Interviewer: What is the target, and where does the binder sit on it?

Designer: It is a DUF4160 domain-containing protein from Dyadobacter, possibly just one domain of it. The site combines a helical surface with a neighboring strand and loop.

Interviewer: The target sequence is: MPELLRLFGLRFFFYSNDHRPPHVHVRSNDGEARFSINPVNCLENNGLKKQDLYLAEAIVETNKDEFLRKWSEFFKS

The starting design, an 80-residue minibinder, is: SNMIRGEIRRLKVERRAAYGPGRAVLDKIDAAYNAPNSRAIRAEIRRLKRELKKYVVPVSKYSTQITALEAELDAIENNQ

Here is the predicted structure of the unmutated complex.
């Protein structure tokens, strides 16, 4: 399970069996959410607080090119 | 090594210091969502979200550096 980034108490990662289109998982002590990349949208929220969702959206937008590059690298084989 | 651990600790201190302005903006966004909905409140939320992104950039750089150093340290300690 590759971890992409940690900040503000949030962990961003891919599951090894994730499917296209590209998306990122975000985990906190409160739960987990899933965001699409390009466009950035929250697809599913299982326990993240509203404040953490706003933060996660901003983080995915700021890092989306890097996350898309890592998605392509991780899932191309 | 002790140098890598020291650099990680320093970067975490710097990252924590950078959290403060971003956390303050998050608190304002949360408060704005709890206020009665209005055009002014919706505009303020948009402004605050733009401001939040301004603080995410430097925090992301610290976190990327920390993650890379943590991976380096793990490789040294668990593959030796």
């Amino acid at each position: 399970m590759p971890e992409l980034l940690r900040l503000f108490g949030l962990r961003f990662f891919f599951y090894s069996n994730d499917h296209r289109p590209p998306h990122v998982h975000v985990r906190s002590n409160d739960g987990e959410a899933r965001f699409s990349i390009n466009p950035v949208n929250c697809l599913e929220n299982n326990g993240l607080k509203k404040q953490d969702l706003y933060l996660a959206e901003a983080i995915v937008e700021t890092n989306k090119d890097e996350f898309l590059r890592k998605w392509s690298e991780f899932f191309k084989s | 090594s002790n140098m890598i651990r020291g650099e990680i600790r320093r970067l975490k201190v710097e990252r924590r210091a950078a959290y403060g302005p971003g956390r303050a903006v998050l608190d304002k966004i949360d408060a704005a969502y709890n206020a009665p909905n209005s055009r002014a409140i919706r505009a303020e939320i948009r402004r605050l979200k733009r401001e939040l992104k301004k603080y995410v950039v430097p925090v992301s750089k610290y976190s990327t550096q920390i993650t890379a150093l943590e991976a380096e340290l793990d490789a040294i300690e668990n593959n030796q």

How do the two meet?

Designer: Binder helices 1 and 2 lie against the target's strand and loop around L5 to F8 and its helical surface around Q51 to N63. Every structure here, and every gain, loss or tie, is computed rather than measured. Each mutant is built on the best design so far, the incumbent, and compared with it.

Interviewer: What happens with D27A?

Designer: D27, in binder helix 1, hydrogen-bonds to target Q51. Predicted binding is essentially unchanged, so the incumbent stays. Alanine only grazes Q51, but binder D30 now rests against target Y54, which may offset the lost bond.

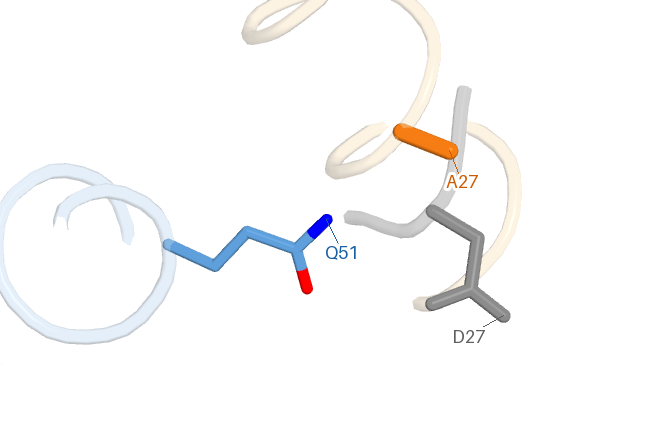
The D27A swap beside target Q51, with the old side chain gray, the new one orange and the target residue blue. The close-ups each come from a single predicted structure, whose polar contacts are dashed; the text counts only contacts that most of the models share.

Interviewer: And V13A, in the same helix?

Designer: Binder V13 has no consistent contact with the target. The mutant comes out level in the prediction and is not kept. Alanine makes no lasting contact either, which probably explains the tie.

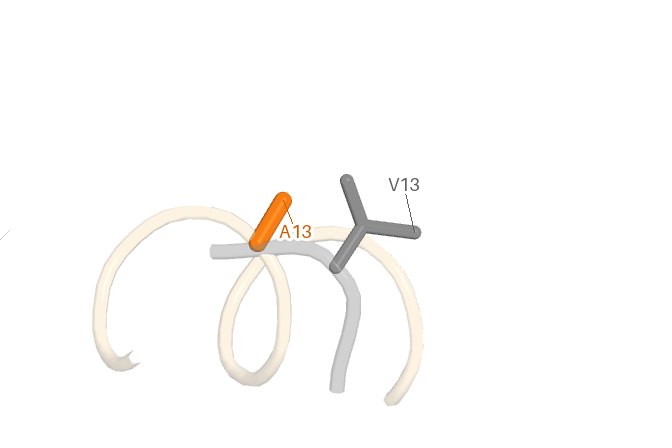
The V13A swap, with no target residue near enough to be drawn.

Interviewer: What about T64H?

Designer: T64, in binder helix 2, just brushes target L5. The swap is predicted to stabilize the complex, and this mutant becomes the incumbent. Histidine lies against L5 and hydrogen-bonds to target N63, so its longer reach may suit this edge of the site.

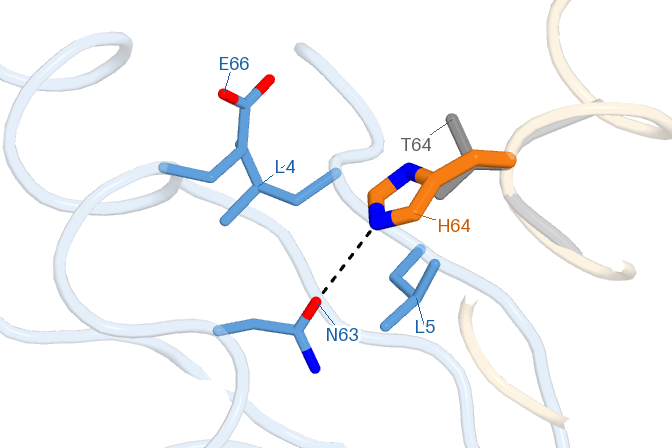
The T64H swap among target L4, L5, N63 and E66.

Interviewer: How does L52F fare?

Designer: L52, in binder helix 2, sits against target A58. The mutant is expected to be a much weaker binder and is dropped. No reliable bound arrangement emerges, so its contacts are unknown. A rigid aromatic ring may be too bulky for a space that leucine fits.

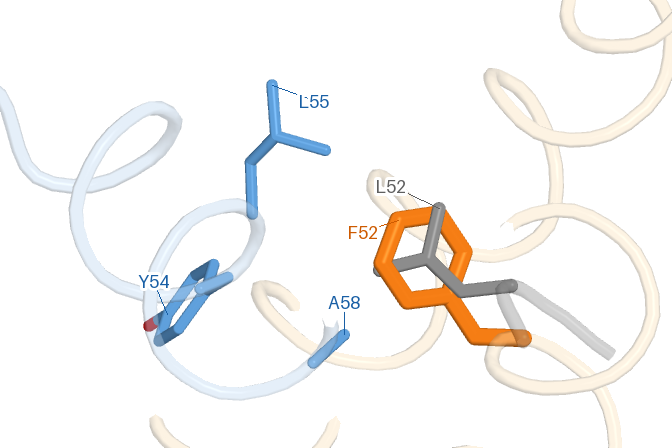
The L52F swap facing target Y54, L55 and A58.

Interviewer: What does D30Y do?

Designer: In the incumbent, D30 of binder helix 1 leans on target Y54. Predicted binding is sharply reduced, and aspartate stays. The mutant cannot be placed on the target with confidence. Added bulk, loss of the negative charge, or both could be responsible.

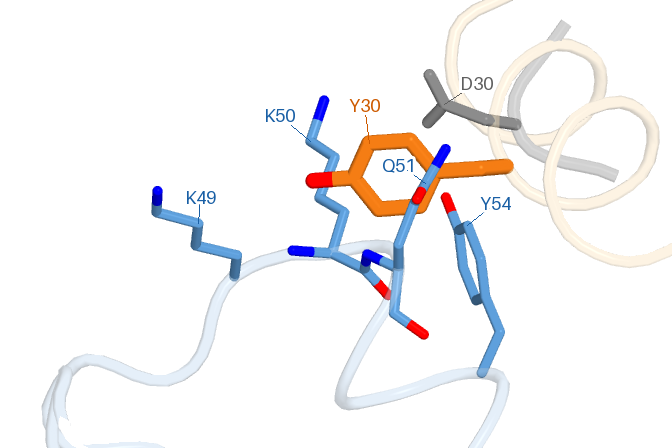
The D30Y mutant laid onto the incumbent's pose, near target K49, K50, Q51 and Y54.

Interviewer: And S63Q, in helix 2?

Designer: Binder S63 touches target L5 and hydrogen-bonds to the backbone of target R6. This mutant comes out far ahead in the prediction and takes over as incumbent. Glutamine lies across both L5 and L7 of the target, although the bonds from binder positions 63 and 15 to the R6 backbone disappear. Binder L52 gains contact with target Y54, while binder K53 meets target A58 and forms a salt bridge with target E61. Better packing along the helix plausibly outweighs the lost bonds.

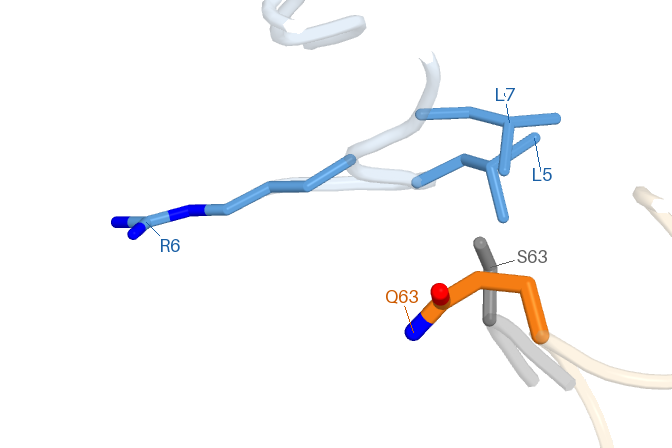
The S63Q swap alongside target L5, R6 and L7.

Interviewer: What does D27A do in this background?

Designer: Binder D27 still hydrogen-bonds to target Q51. This time the swap is predicted to destabilize the complex greatly, and it is rejected. Alanine again hardly reaches Q51, and binder L52 loses target Y54. No compensating contact appears, which may explain the difference from the earlier tie. A swap's effect can depend on the rest of the design.

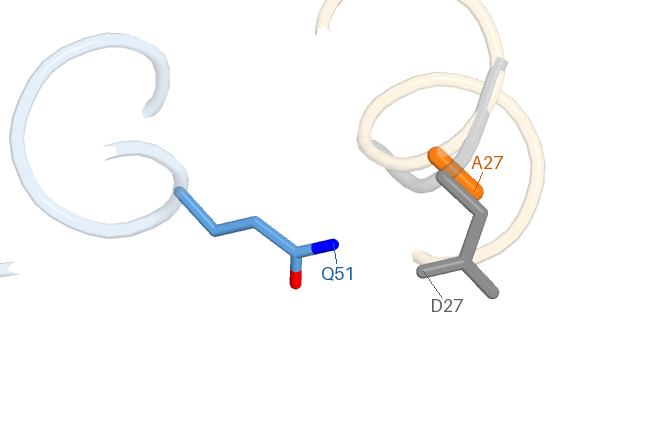
The D27A swap next to target Q51.

Interviewer: What about D27N+Y33Q+V56S?

Designer: Binder D27 bonds to target Q51, binder Y33 rests on target Y54, and V56 in binder helix 2 nestles among target A58, I59 and T62. The mutant is far inferior by the score, so the incumbent stands. It has no dependable pose. Putting polar groups where Y33 and V56 offer nonpolar surface is a plausible cost, but no single swap can be blamed.

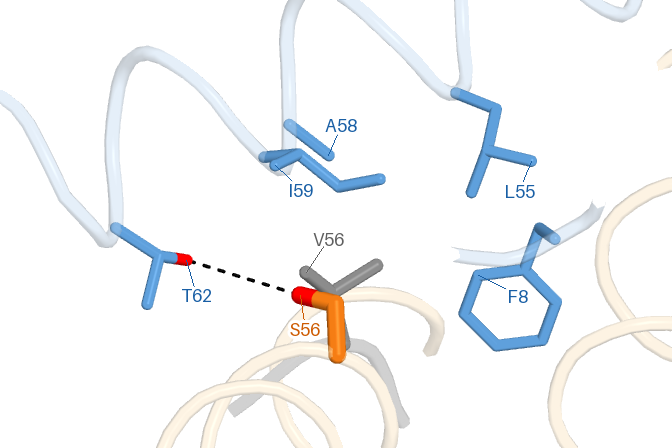
The V56S swap amid target F8, L55, A58, I59 and T62.

Interviewer: How does L52V compare?

Designer: Binder L52 now contacts target Y54, L55 and A58. Predicted binding is greatly reduced, and leucine is retained. Valine only skims L55 and A58, and binder K53 loses its contact with A58. Since phenylalanine also fares poorly, the position seems to need leucine's particular length and shape.

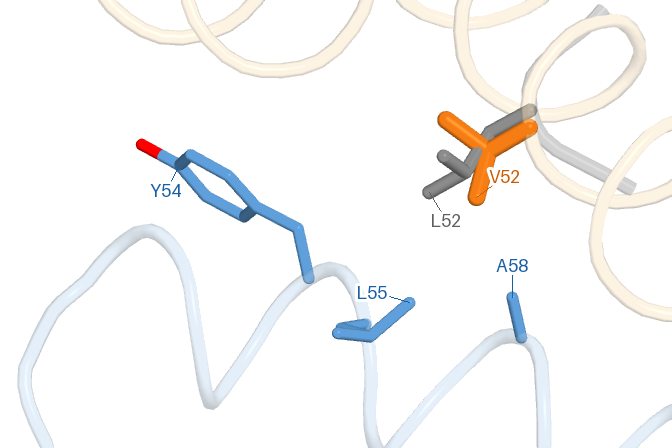
The L52V swap opposite target Y54, L55 and A58.

Interviewer: And V57S?

Designer: V57, in binder helix 2, makes glancing contact with target T62. The prediction is about even, so valine stays. Serine touches T62 just as lightly, suggesting that little depends on this side chain.

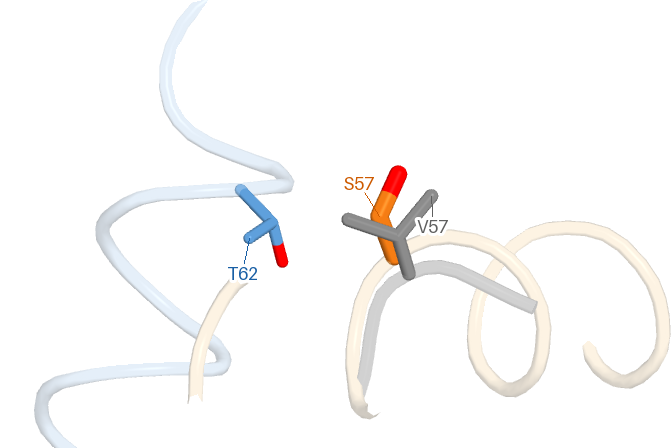
The V57S swap near target T62.

Interviewer: What comes of D27E+D30E+V59A?

Designer: Binder D27 hydrogen-bonds to target Q51, binder D30 touches and hydrogen-bonds to target Y54, and V59 in binder helix 2 sits on target L7 and F8. The mutant is expected to be a stronger binder, and all three swaps carry forward.

E30 takes over the bond to Q51, which E27 scarcely touches, while A59 keeps the contacts with L7 and F8. Binder R15 now meets target L7, and binder R23 forms a salt bridge with target D52. Meanwhile, binder L52 loses target Y54 and L55, and binder K53 loses target A58. Helix 1 may be seated better, though the credit belongs to the swaps as a set.

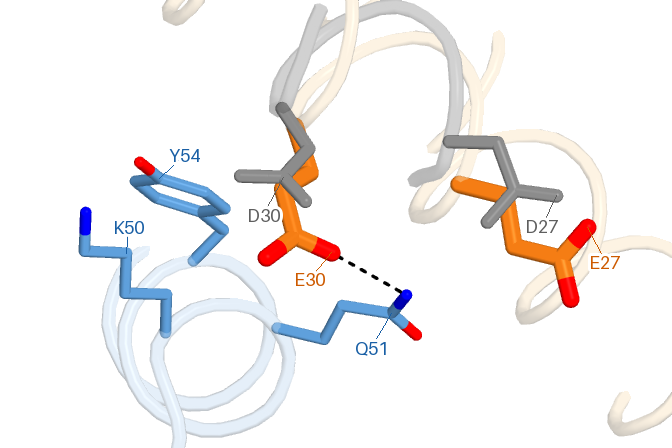
The D30E and D27E swaps with target K50, Q51 and Y54.

Interviewer: And R15K+R23K+S60D?

Designer: In binder helix 1, R15 touches target L7 and R23 pairs with target D52. In helix 2, S60 hydrogen-bonds to target N63. The mutant comes out far behind in the prediction and is discarded. Its placement is too uncertain to read contacts from. Lysine keeps arginine's charge but lacks its broad hydrogen-bonding tip, and aspartate adds a charge at a neutral contact. Any of these changes could contribute.

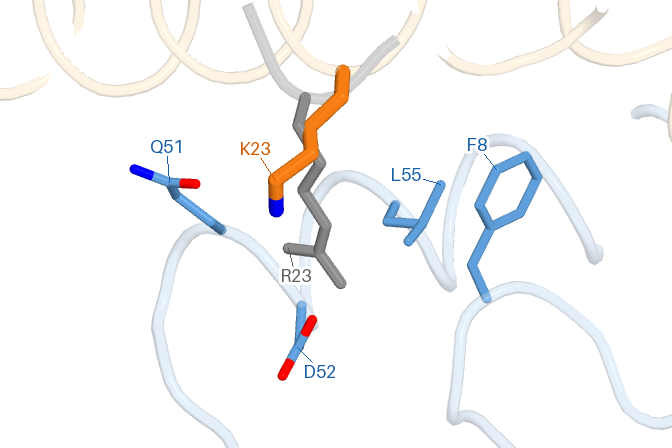
The R23K swap, with the mutant laid onto the incumbent's pose, near target F8, Q51, D52 and L55.

Interviewer: What does E30Q do?

Designer: Binder E30 lies against target Q51 and hydrogen-bonds to it. The swap is predicted to destabilize the complex severely, so glutamate remains. Glutamine preserves those interactions and even adds contact with target Y54, so the contacts do not explain the loss. The negative charge may matter, perhaps because target K50 is nearby.

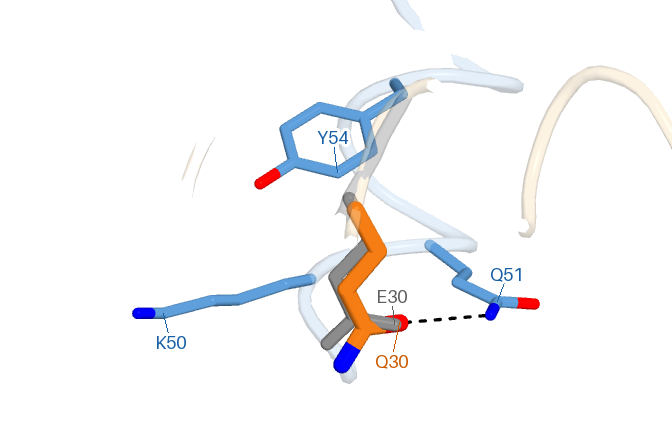
The E30Q swap beside target K50, Q51 and Y54.

Interviewer: How about A18L?

Designer: A18, in binder helix 1, lightly brushes target F8. Predicted binding is improved, making this mutant the incumbent. Leucine also only brushes F8, so the contacts offer no clear reason. Extra nonpolar surface near the ring might help.

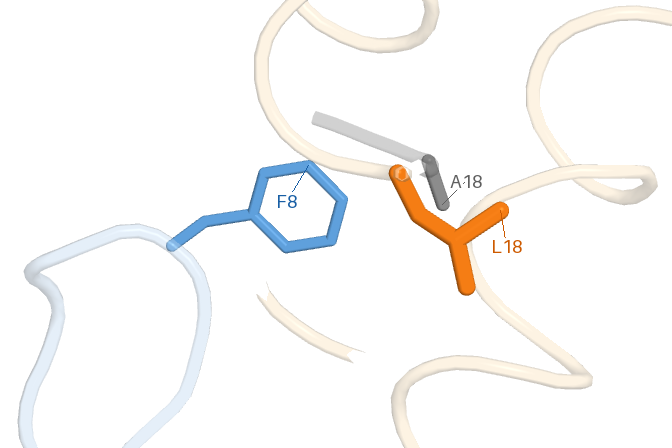
The A18L swap near target F8.

Interviewer: And Y55M?

Designer: Y55, in binder helix 2, has only marginal contact with target F8. The mutant roughly ties by the score, and tyrosine stays. Methionine is just as peripheral, so the aromatic ring appears dispensable here.

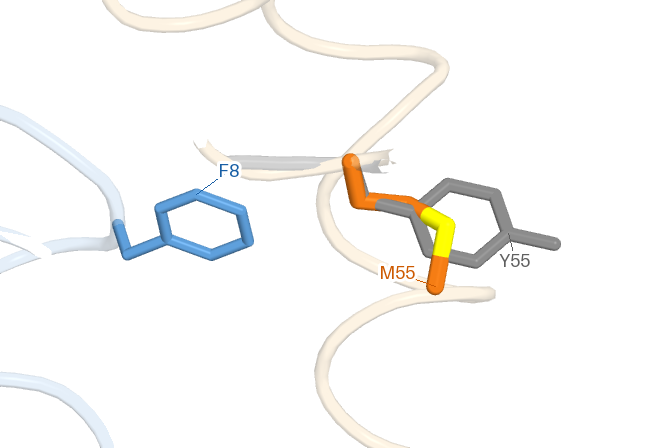
The Y55M swap next to target F8.

Interviewer: What happens with H64Q?

Designer: Binder H64 hydrogen-bonds to target N63. Predicted binding is about unchanged, and the incumbent holds. Glutamine merely grazes N63, and binder V57 loses a contact with target T62. The bond therefore seems inessential, and histidine's advantage over threonine may owe more to length or to a better fit in a helix.

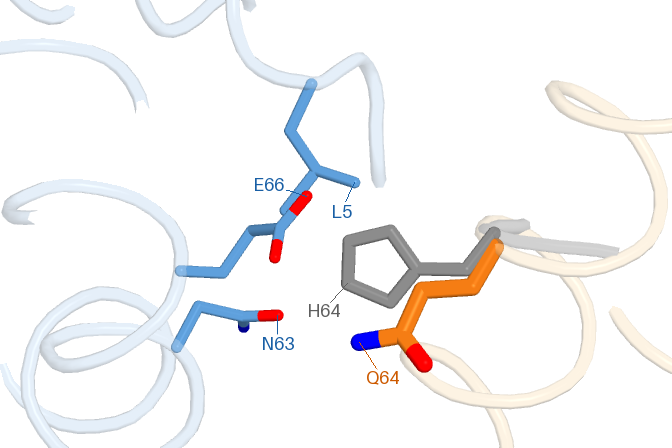
The H64Q swap with target L5, N63 and E66.

Interviewer: How does E30I fare?

Designer: Binder E30 still rests on target Q51 and hydrogen-bonds to it. The mutant is expected to be a far weaker binder and is set aside. No trustworthy pose emerges. Isoleucine cannot make that side-chain bond and, like tyrosine and glutamine, lacks the negative charge this position seems to prefer.

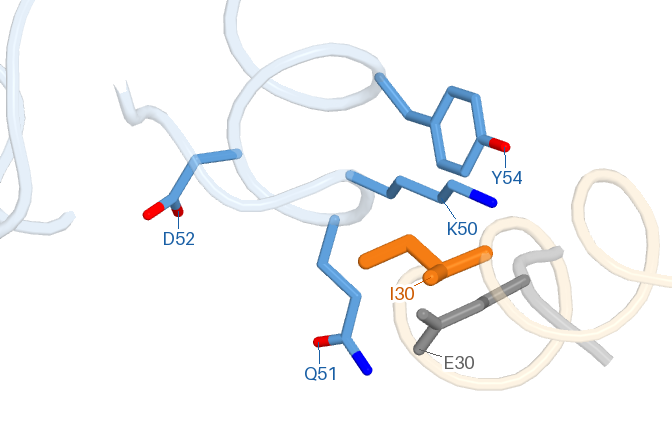
The E30I mutant laid onto the incumbent's pose, near target K50, Q51, D52 and Y54.

Interviewer: Which design ranks best overall?

Designer: The one carrying A18L+D27E+D30E+V59A+S63Q+T64H. It is far superior to the start by the score, and its interface is predicted with confidence.

Its sequence is: SNMIRGEIRRLKVERRALYGPGRAVLEKIEAAYNAPNSRAIRAEIRRLKRELKKYVVPASKYQHQITALEAELDAIENNQ

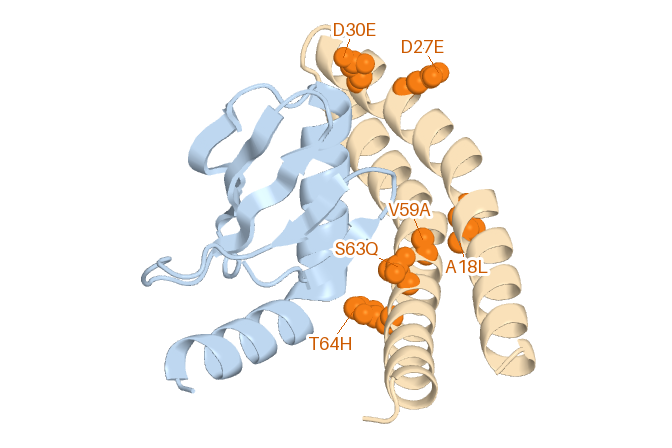
The whole final complex, with the target pale blue, the binder pale orange and the side chains that differ from the start as orange spheres.

Interviewer: So what does this target want from a binder?

Designer: The predictions favor well-fitted nonpolar packing bordered by polar contacts. At the target's strand and loop, they favor glutamine over serine at binder position 63, spanning target L5 and L7. Binder R15, Y19 and A59 cover the patch formed by target L7 and F8, and leucine is preferred to alanine at nearby binder position 18.

Against the target's helical surface, they favor leucine at binder position 52, with neither valine nor phenylalanine a substitute. Binder V56 covers target A58, I59 and T62, while binder L26, I29 and Y33 gather around target Y54, though no mutant isolates their contributions.

Among polar positions, they favor an acid at binder position 30, with glutamate bonding to target Q51 in the best design. That design also pairs binder R23 with target D52 and binder S60 with target N63. Histidine or glutamine serves at binder position 64, and binder positions 13, 55 and 57 tolerate the swaps tried.

The predictions argue against removing the charge at binder position 30, resizing binder L52, or using either D27N+Y33Q+V56S or R15K+R23K+S60D. They also warn against assuming that a swap such as D27A, neutral in one design, stays neutral once the interface shifts.